# Sequence changes in a minibinder against ATP synthase subunit delta

The target was ATP synthase subunit delta from Rhodobacterales.

Target sequence: MGTDSSLTMDAAFRYANALFHLGKETKSIEQHEKDLDKLLELVNNVENLSDFIKSPLYSGDIQINVMRSIGERLGLSEDVASTVLLMASKRRLFALKEMIAHFKGLCRNHRNEIIVEVSSTSELTDALQKKIKNTISANIDRKVVIKSNCDPGLLGGLVVKIGSKMIDTSIRAKMIKLRNNLKEVG

Starting binder sequence: RRRRRARRLFLARFVEELEALQDRFEAALARSPGGSSPLAREYRRAYRRAYRRARREYRRELRR

In silico complex, binder last:
Amino acid sequence: MGTDSSLTMDAAFRYANALFHLGKETKSIEQHEKDLDKLLELVNNVENLSDFIKSPLYSGDIQINVMRSIGERLGLSEDVASTVLLMASKRRLFALKEMIAHFKGLCRNHRNEIIVEVSSTSELTDALQKKIKNTISANIDRKVVIKSNCDPGLLGGLVVKIGSKMIDTSIRAKMIKLRNNLKEVG
Amino acid sequence: RRRRRARRLFLARFVEELEALQDRFEAALARSPGGSSPLAREYRRAYRRAYRRARREYRRELRR
């Protein structure tokens, strides 16, 4: 999804943009993100629902009724519920997970955030996470959000992955230096 | 009540305008695939205009 995806707008992105801009106008972006996280969790963990939203076999009326009921049970804000129902009415419900992903991307951009994934052989200490965050933040005019996981199979002890758009040799060099310092201490 | 109607109108209208913009952009790209950079600038300008129109309509509905 390189520069060509930025020149085209899929259906999911259109709905995400509409909800996002409405959220900016109503100062409700954070609430909408929380609502969409609840919805995404349900879709990811309930196989019947995931199959339902992808299936071409259900009428728009059925999709609307089901999604309205789910929205009520989850307590979705009216704007989020309306967006989902609009997608159902336009036969675009199949793109729901993509819409949520786009919306969350818009939220991260709005907060000027970048996600840095850190894989390590053992769980990162709070001090180490803060050191990694500070090292990266010193080179980027953006908020850094650390997303850590533990992989005992790692040979180097620490792997740092900055989002696909942050391939910067100065950041890479500083991360290598940080990795070397950690090996010396421990 | 008035806010609910205005918000639903904004959602439906903005999505409609973006769909029309996408159709226009795809047609333009098919005619001139080598000129993608000027098309990208035009697309972004048209996108911002569509958003401003929808926002003005939303704000008008709030005043009704």

All structures and outcomes described here were predicted by modelling, and none was tested experimentally.

## Design 1

The change p.Arg4Pro replaced a residue in the binder's first helix that formed a salt bridge with target Glu78. The predicted effect on affinity was detrimental, so the starting sequence remained the incumbent, the best design so far. No reliable pose emerged. Proline cannot form that bridge, which may have mattered in this sequence context.

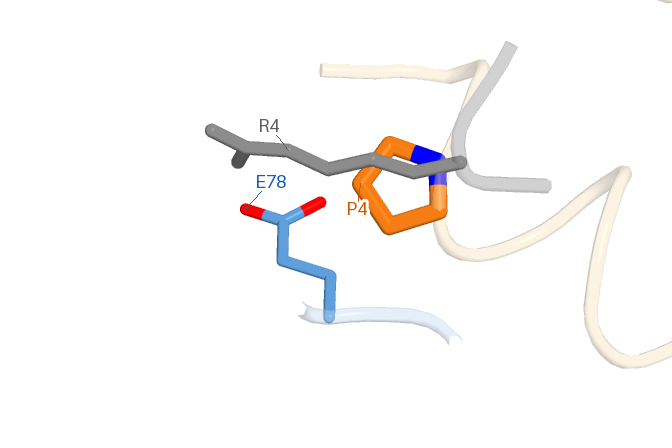
p.Arg4Pro near target Glu78, overlaid on the incumbent's pose, with the old side chain gray, the new one orange and target residues blue. Only one of the repeated predictions is pictured each time, with dashes for its possible hydrogen bonds; the discussion ignores those that don't recur across predictions.

## Design 2

This design combined p.Leu11Val and p.Gln22Tyr in the first helix. Leu11 had rested against target Ala18, Leu22 and Ser82, while Gln22 touched target Thr8 and hydrogen-bonded to the Met9 backbone. The modelled interface was plausibly less stable, and the incumbent stood. The binder's placement was uncertain. Shorter reach at position 11 or extra bulk at 22 could have been responsible.

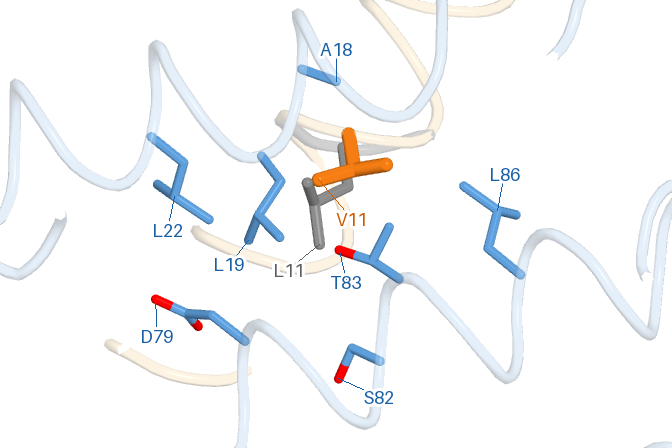
p.Leu11Val overlaid on the incumbent's pose, near target Ala18, Leu22 and Ser82.

## Design 3

The change p.Arg1Ser altered the binder's N-terminal residue, which had no persistent target contact. With it in place, predicted binding rose, and this design became the incumbent. Ser1 also stayed clear of the target. Binder Gln22 lost its hold on target Thr8 and Met9, and binder Glu26 approached the similarly charged target Asp10, so the contacts did not explain the gain.

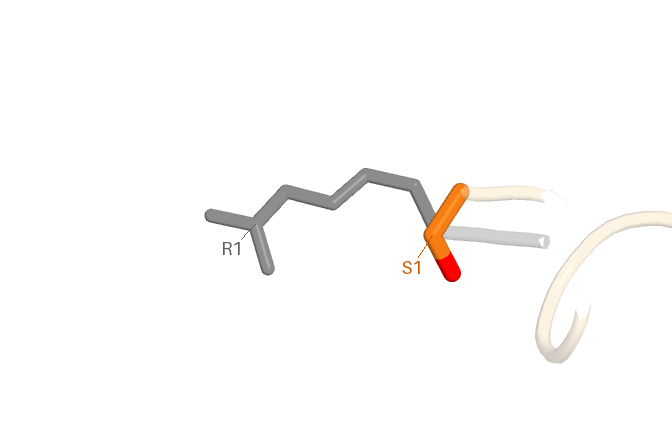
p.Arg1Ser, with no target residue close enough to be drawn.

## Design 4

The changes were p.Phe14Leu in the first helix and p.Tyr51Val in the second. Phe14 had packed against target Ala18 and His21, and Tyr51 against the same histidine. The binder's predicted hold was much stronger, and both changes were carried forward.

Leu14 retained target Ala18, and Val51 retained His21. Binder Arg55 exchanged packing for a salt bridge with target Glu25, while binder Tyr58 left target Leu22. Replacing the aromatic rings may have eased crowding around His21, although neither change was tested alone.

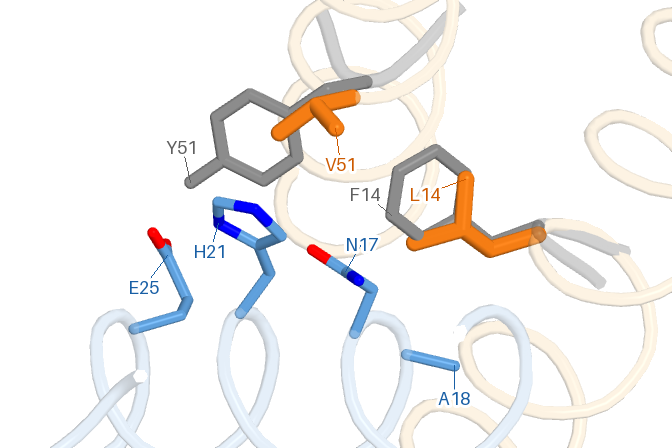
p.Phe14Leu and p.Tyr51Val beside target Asn17, Ala18, His21 and Glu25.

## Design 5

This design introduced p.Leu11Arg, p.Glu16Ser, p.Gln22Arg and p.Glu26Leu along the first helix. Leu11 had nestled among target Ala18, Leu19, Leu22 and Ser82. Glu16 grazed target Lys90, Gln22 brushed target Thr8, Met9 and Arg14, and Glu26 had no lasting contact. The expected effect on affinity was strongly detrimental, and the incumbent was kept. No dependable pose was found. Placing a charge in the largely nonpolar site of Leu11 was a plausible cause, though not an isolated one.

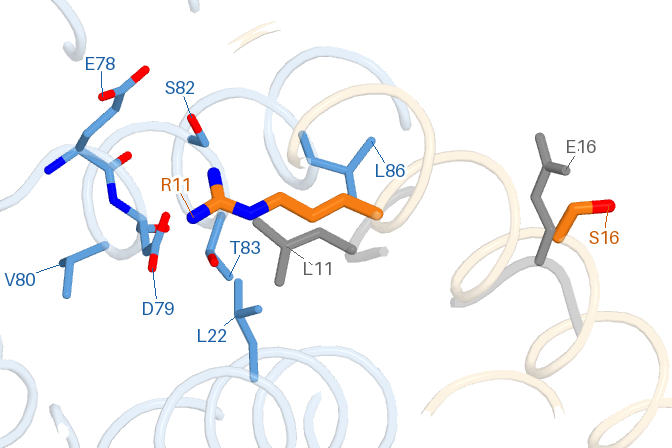
p.Leu11Arg and p.Glu16Ser overlaid on the incumbent's pose, with target Leu22, Asp79, Ser82 and Leu86.

## Design 6

The first helix received p.Arg4Lys, p.Arg7Phe, p.Arg8Tyr and p.Val15Ala. Arg4 had paired with target Glu78, and Arg7 had bridged to target Asp79 while lying against Leu22 and Thr26. Arg8 skimmed target Ser82, and Val15 contacted target Tyr15 and Leu86. The modelled interface was plausibly far less stable, leaving the incumbent in place. The binder had no well-defined position. Phenylalanine cannot pair with Asp79 and alanine offers less packing surface than valine, so several losses may have combined.

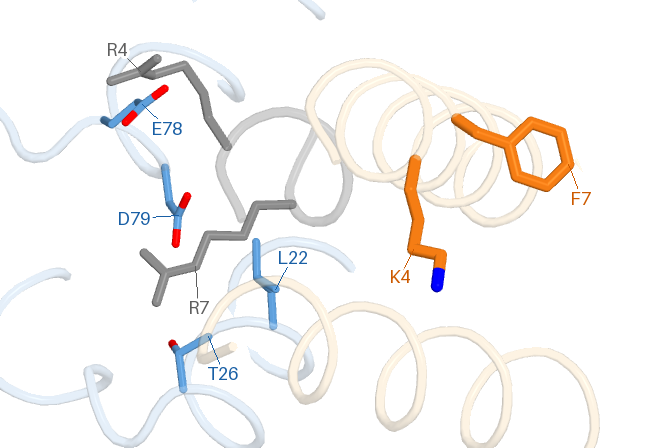
p.Arg7Phe and p.Arg4Lys overlaid on the incumbent's pose, near target Leu22, Thr26, Glu78 and Asp79.

## Design 7

This design combined p.Arg4Pro, p.Leu11Ile and p.Glu26Lys in the first helix with p.Ser36Leu in the second. Arg4 had bridged to target Glu78, and Leu11 had contacted target Ala18, Leu19, Leu22 and Ser82. Neither Glu26 nor Ser36 engaged the target consistently. With these changes in place, predicted binding rose, and all four entered the incumbent.

The pose shifted. Lys26 formed a salt bridge with target Asp10, Ile11 kept only target Leu22, and Pro4 and Leu36 made no regular contact. Binder Val15 traded target Leu86 for Arg14, binder Leu18 reached target Phe13, and binder Gln22 hydrogen-bonded to the target Asp10 backbone. Charge reversal near Asp10 may have favored this arrangement, but no change could be credited individually. The Glu78 bridge, also removed in design 1, appeared dispensable in this context.

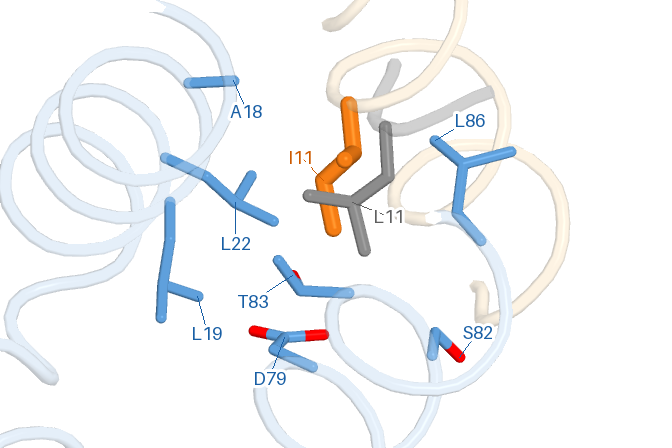
p.Leu11Ile among target Ala18, Leu19, Leu22 and Ser82.

## Design 8

The changes were p.Phe10Met, p.Ala12Tyr, p.Gln22Met and p.Lys26Arg, all in the first helix. Phe10 had covered target His21 and Leu22, and Ala12 lay at the edge of target Leu86. Gln22 hydrogen-bonded to target Arg14 and the Asp10 backbone, and Lys26 paired with Asp10. The variant's predicted hold was much weaker, and the incumbent stayed. No convincing pose was obtained. Arginine preserved the charge at 26, so suspicion fell more on the lost glutamine amide, the lost ring at 10 or the added bulk at 12.

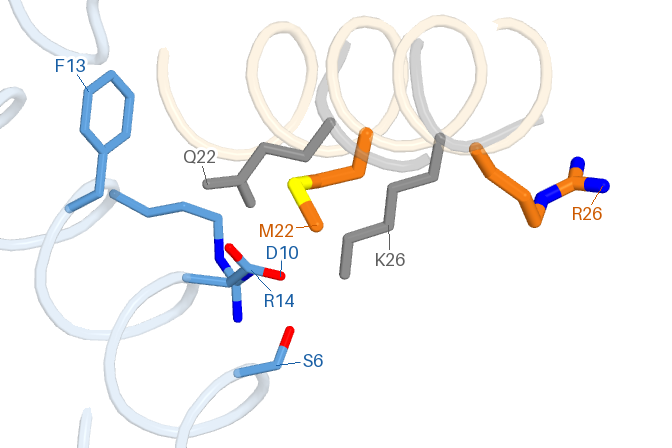
p.Gln22Met and p.Lys26Arg overlaid on the incumbent's pose, near target Asp10, Phe13 and Arg14.

## Design 9

This design carried p.Leu14Lys and p.Glu19Gln in the first helix, with p.Ala40Leu and p.Arg59His in the second. Leu14 had touched target Ala18, Glu19 lay against target Arg14, and Arg59 bridged to target Glu25; Ala40 had no stable contact. The computed effect on affinity was strongly detrimental, and none was retained. The pose was unresolved. A charge against nonpolar Ala18, or weaker charge matching at Arg14 and Glu25, could have contributed.

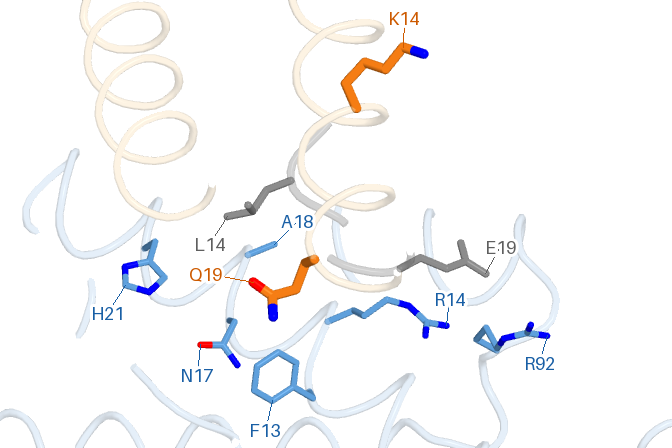
p.Leu14Lys and p.Glu19Gln overlaid on the incumbent's pose, near target Arg14, Ala18 and Arg92.

## Design 10

The changes p.Ile11Trp and p.Arg55Asn affected one residue in each helix. Ile11 had packed against target Leu22, and Arg55 had formed a salt bridge with target Glu25. The modelled interface was plausibly much less stable, so the incumbent was retained. The binder could not be placed reliably. Tryptophan may have been too large for the site, while the short, neutral asparagine could not replace the ion pair.

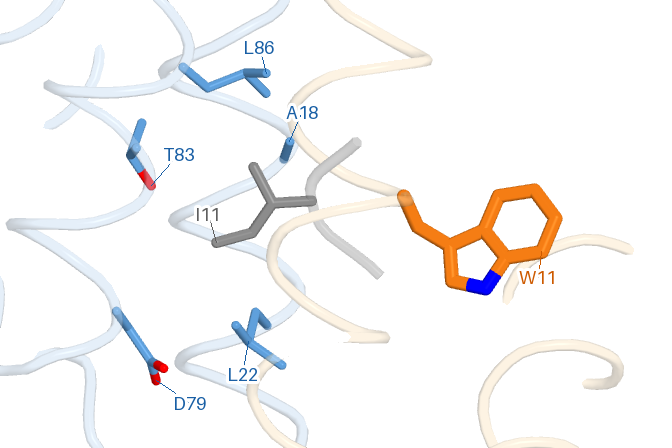
p.Ile11Trp overlaid on the incumbent's pose, near target Ala18, Leu22 and Leu86.

## Design 11

The single change p.Glu19Tyr replaced a first-helix residue lying against target Arg14. With it in place, predicted binding fell sharply, and the incumbent stood.

Tyr19 still touched target Arg14 and added packing and a hydrogen bond with Arg92, while binder Arg8 reached target Ser82. However, binder Leu18 lost target Phe13, and binder Gln22 lost its bond to the target Asp10 backbone. The new contacts apparently did not offset these losses and the removal of a negative charge near the arginines.

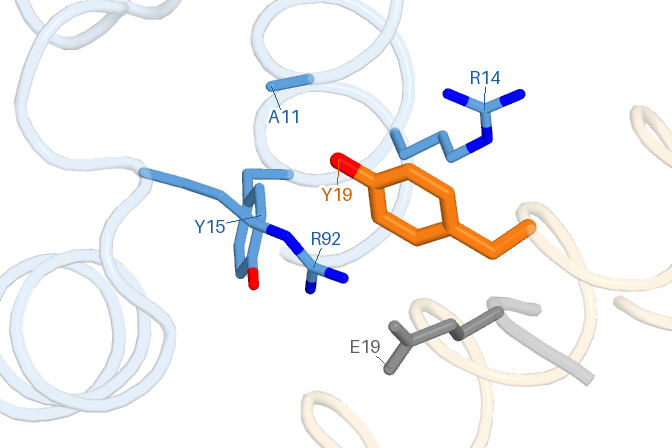
p.Glu19Tyr beside target Arg14, Tyr15 and Arg92.

## Design 12

The change p.Leu18Thr altered a first-helix residue in contact with target Phe13 and Arg14. The binder's predicted hold was essentially unchanged, and the incumbent kept its leucine. Thr18 preserved both contacts, and binder Tyr47 gained packing against target His21. The site therefore seemed to tolerate a smaller, somewhat polar side chain.

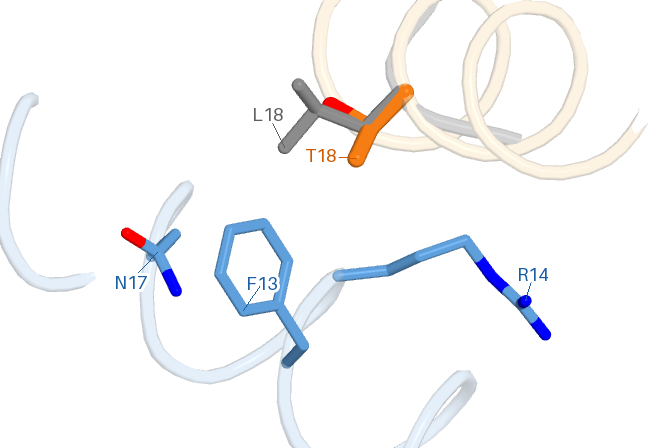
p.Leu18Thr beside target Phe13, Arg14 and Asn17.

## Design 13

This design paired p.Leu14Val with p.Leu18Ile, one helical turn apart. Leu14 had contacted target Ala18, and Leu18 had contacted target Phe13 and Arg14. The predicted effect on affinity was strongly detrimental, and the incumbent remained. No trustworthy pose resulted. Both new residues are beta-branched and favor helices less than leucine does. Because beta-branched threonine was tolerated at 18, the shorter reach of Val14 was the likelier cause, although it was not isolated.

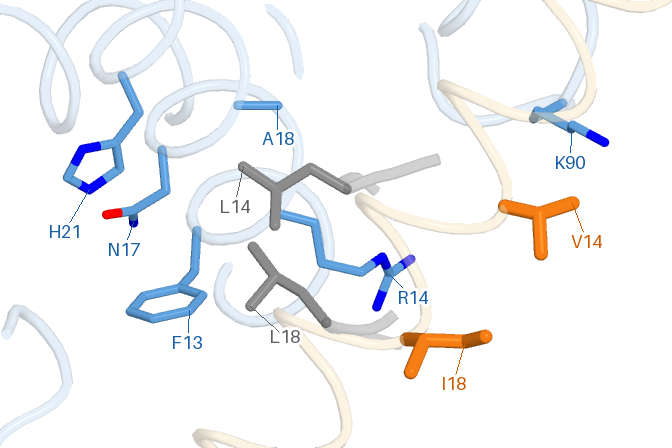
p.Leu18Ile and p.Leu14Val overlaid on the incumbent's pose, near target Phe13, Arg14 and Ala18.

## Design 14

The changes p.Phe10Gln and p.Tyr47Leu replaced an aromatic residue in each helix. Phe10 had lain against target His21 and Leu22. Tyr47 had touched target Phe13, Asn17 and Gly186 and hydrogen-bonded to Asn17 and His21. The modelled interface was plausibly far less stable, and neither change was kept. The binding geometry was uncertain. Glutamine offers less nonpolar surface and leucine has no hydroxyl, so either could have removed an anchor.

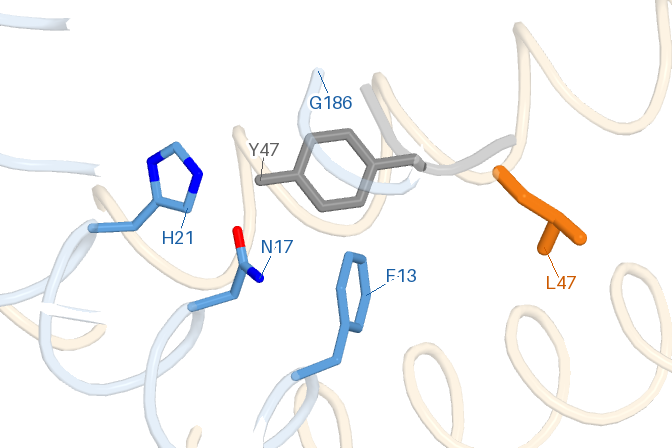
p.Tyr47Leu overlaid on the incumbent's pose, with target Phe13, Asn17, His21 and Gly186.

## Design 15

The change p.Val15Gln replaced a first-helix residue packed against target Arg14 and Tyr15. With this change alone, predicted binding fell steeply, and the incumbent stayed. The model gave no dependable pose. A longer, polar side chain probably fitted poorly where compact valine had met the tyrosine ring and the arginine side chain.

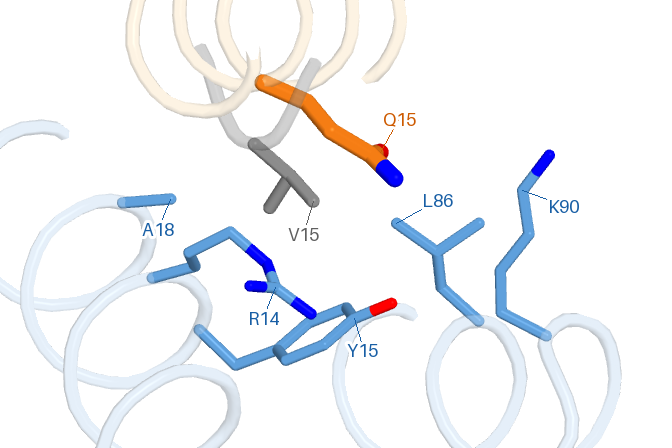
p.Val15Gln overlaid on the incumbent's pose, near target Arg14, Tyr15 and Leu86.

## Design 16

The change p.Leu36Thr affected a second-helix residue with no sustained target contact. The binder's predicted hold was about the same, and the incumbent was not replaced. Thr36 likewise remained off the interface, suggesting that Leu36 had contributed little to the gain in design 7.

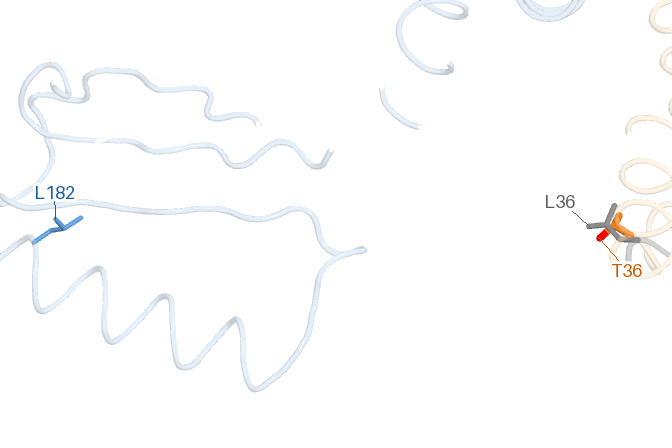
p.Leu36Thr with target Leu182.

## Design 17

The first helix received p.Arg7Gly, p.Ile11Arg, p.Ala12Ser and p.Leu14Glu. Arg7 had bridged to target Asp79 and, like Ile11, touched target Leu22. Ala12 grazed target Leu86, and Leu14 contacted target Ala18. The expected effect on affinity was strongly detrimental, and the incumbent stood. No credible pose emerged. Charges on the nonpolar face, loss of the salt bridge and a helix-weakening glycine could all have contributed.

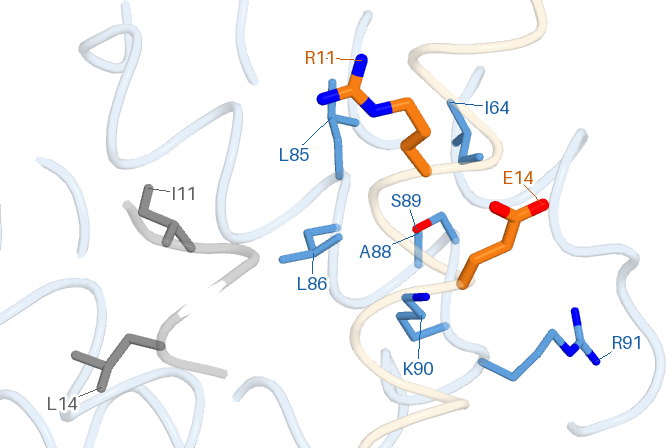
p.Ile11Arg and p.Leu14Glu overlaid on the incumbent's pose, near target Leu85, Leu86, Ser89 and Lys90.

## Final design and target preferences

Design 7 was the best overall, with a confidently modelled interface and much better predicted binding than the start. It carried p.Arg1Ser, p.Arg4Pro, p.Leu11Ile, p.Phe14Leu, p.Glu26Lys, p.Ser36Leu and p.Tyr51Val.

Final binder sequence: SRRPRARRLFIARLVEELEALQDRFKAALARSPGGLSPLAREYRRAYRRAVRRARREYRRELRR

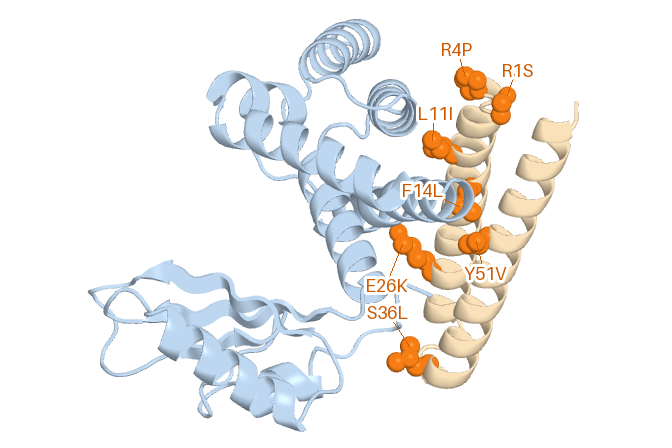
The final complex, with the target pale blue, the binder pale orange and side chains that differ from the start as orange spheres.

The predictions favored a nonpolar face on the binder's first helix: Phe10 and Ile11 against target Leu22, Leu14 against target Ala18, and compact Val15 against target Arg14 and Tyr15. Around target His21, they favored the smaller pair Leu14 and Val51 over the original aromatics. Binder Tyr47 supplied a ring for target Phe13 and hydrogen bonds to Asn17 and His21, while binder Gln22 bonded to target Arg14 and the Asp10 backbone.

Complementary charges bordered this face in the preferred model. Binder Arg7 met target Asp79, Lys26 met Asp10, Arg55 and Arg59 met Glu25, and Glu19 lay against Arg14. Binder positions 18 and 36 each tolerated threonine.

Single changes argued most directly against glutamine at binder position 15 and tyrosine at 19. With less certainty, because changes were combined, the predictions also disfavored charges at 11 or 14, tryptophan at 11, valine at 14, and loss of the rings at 10 and 47 or of the salt bridges to target Asp79 and Glu25.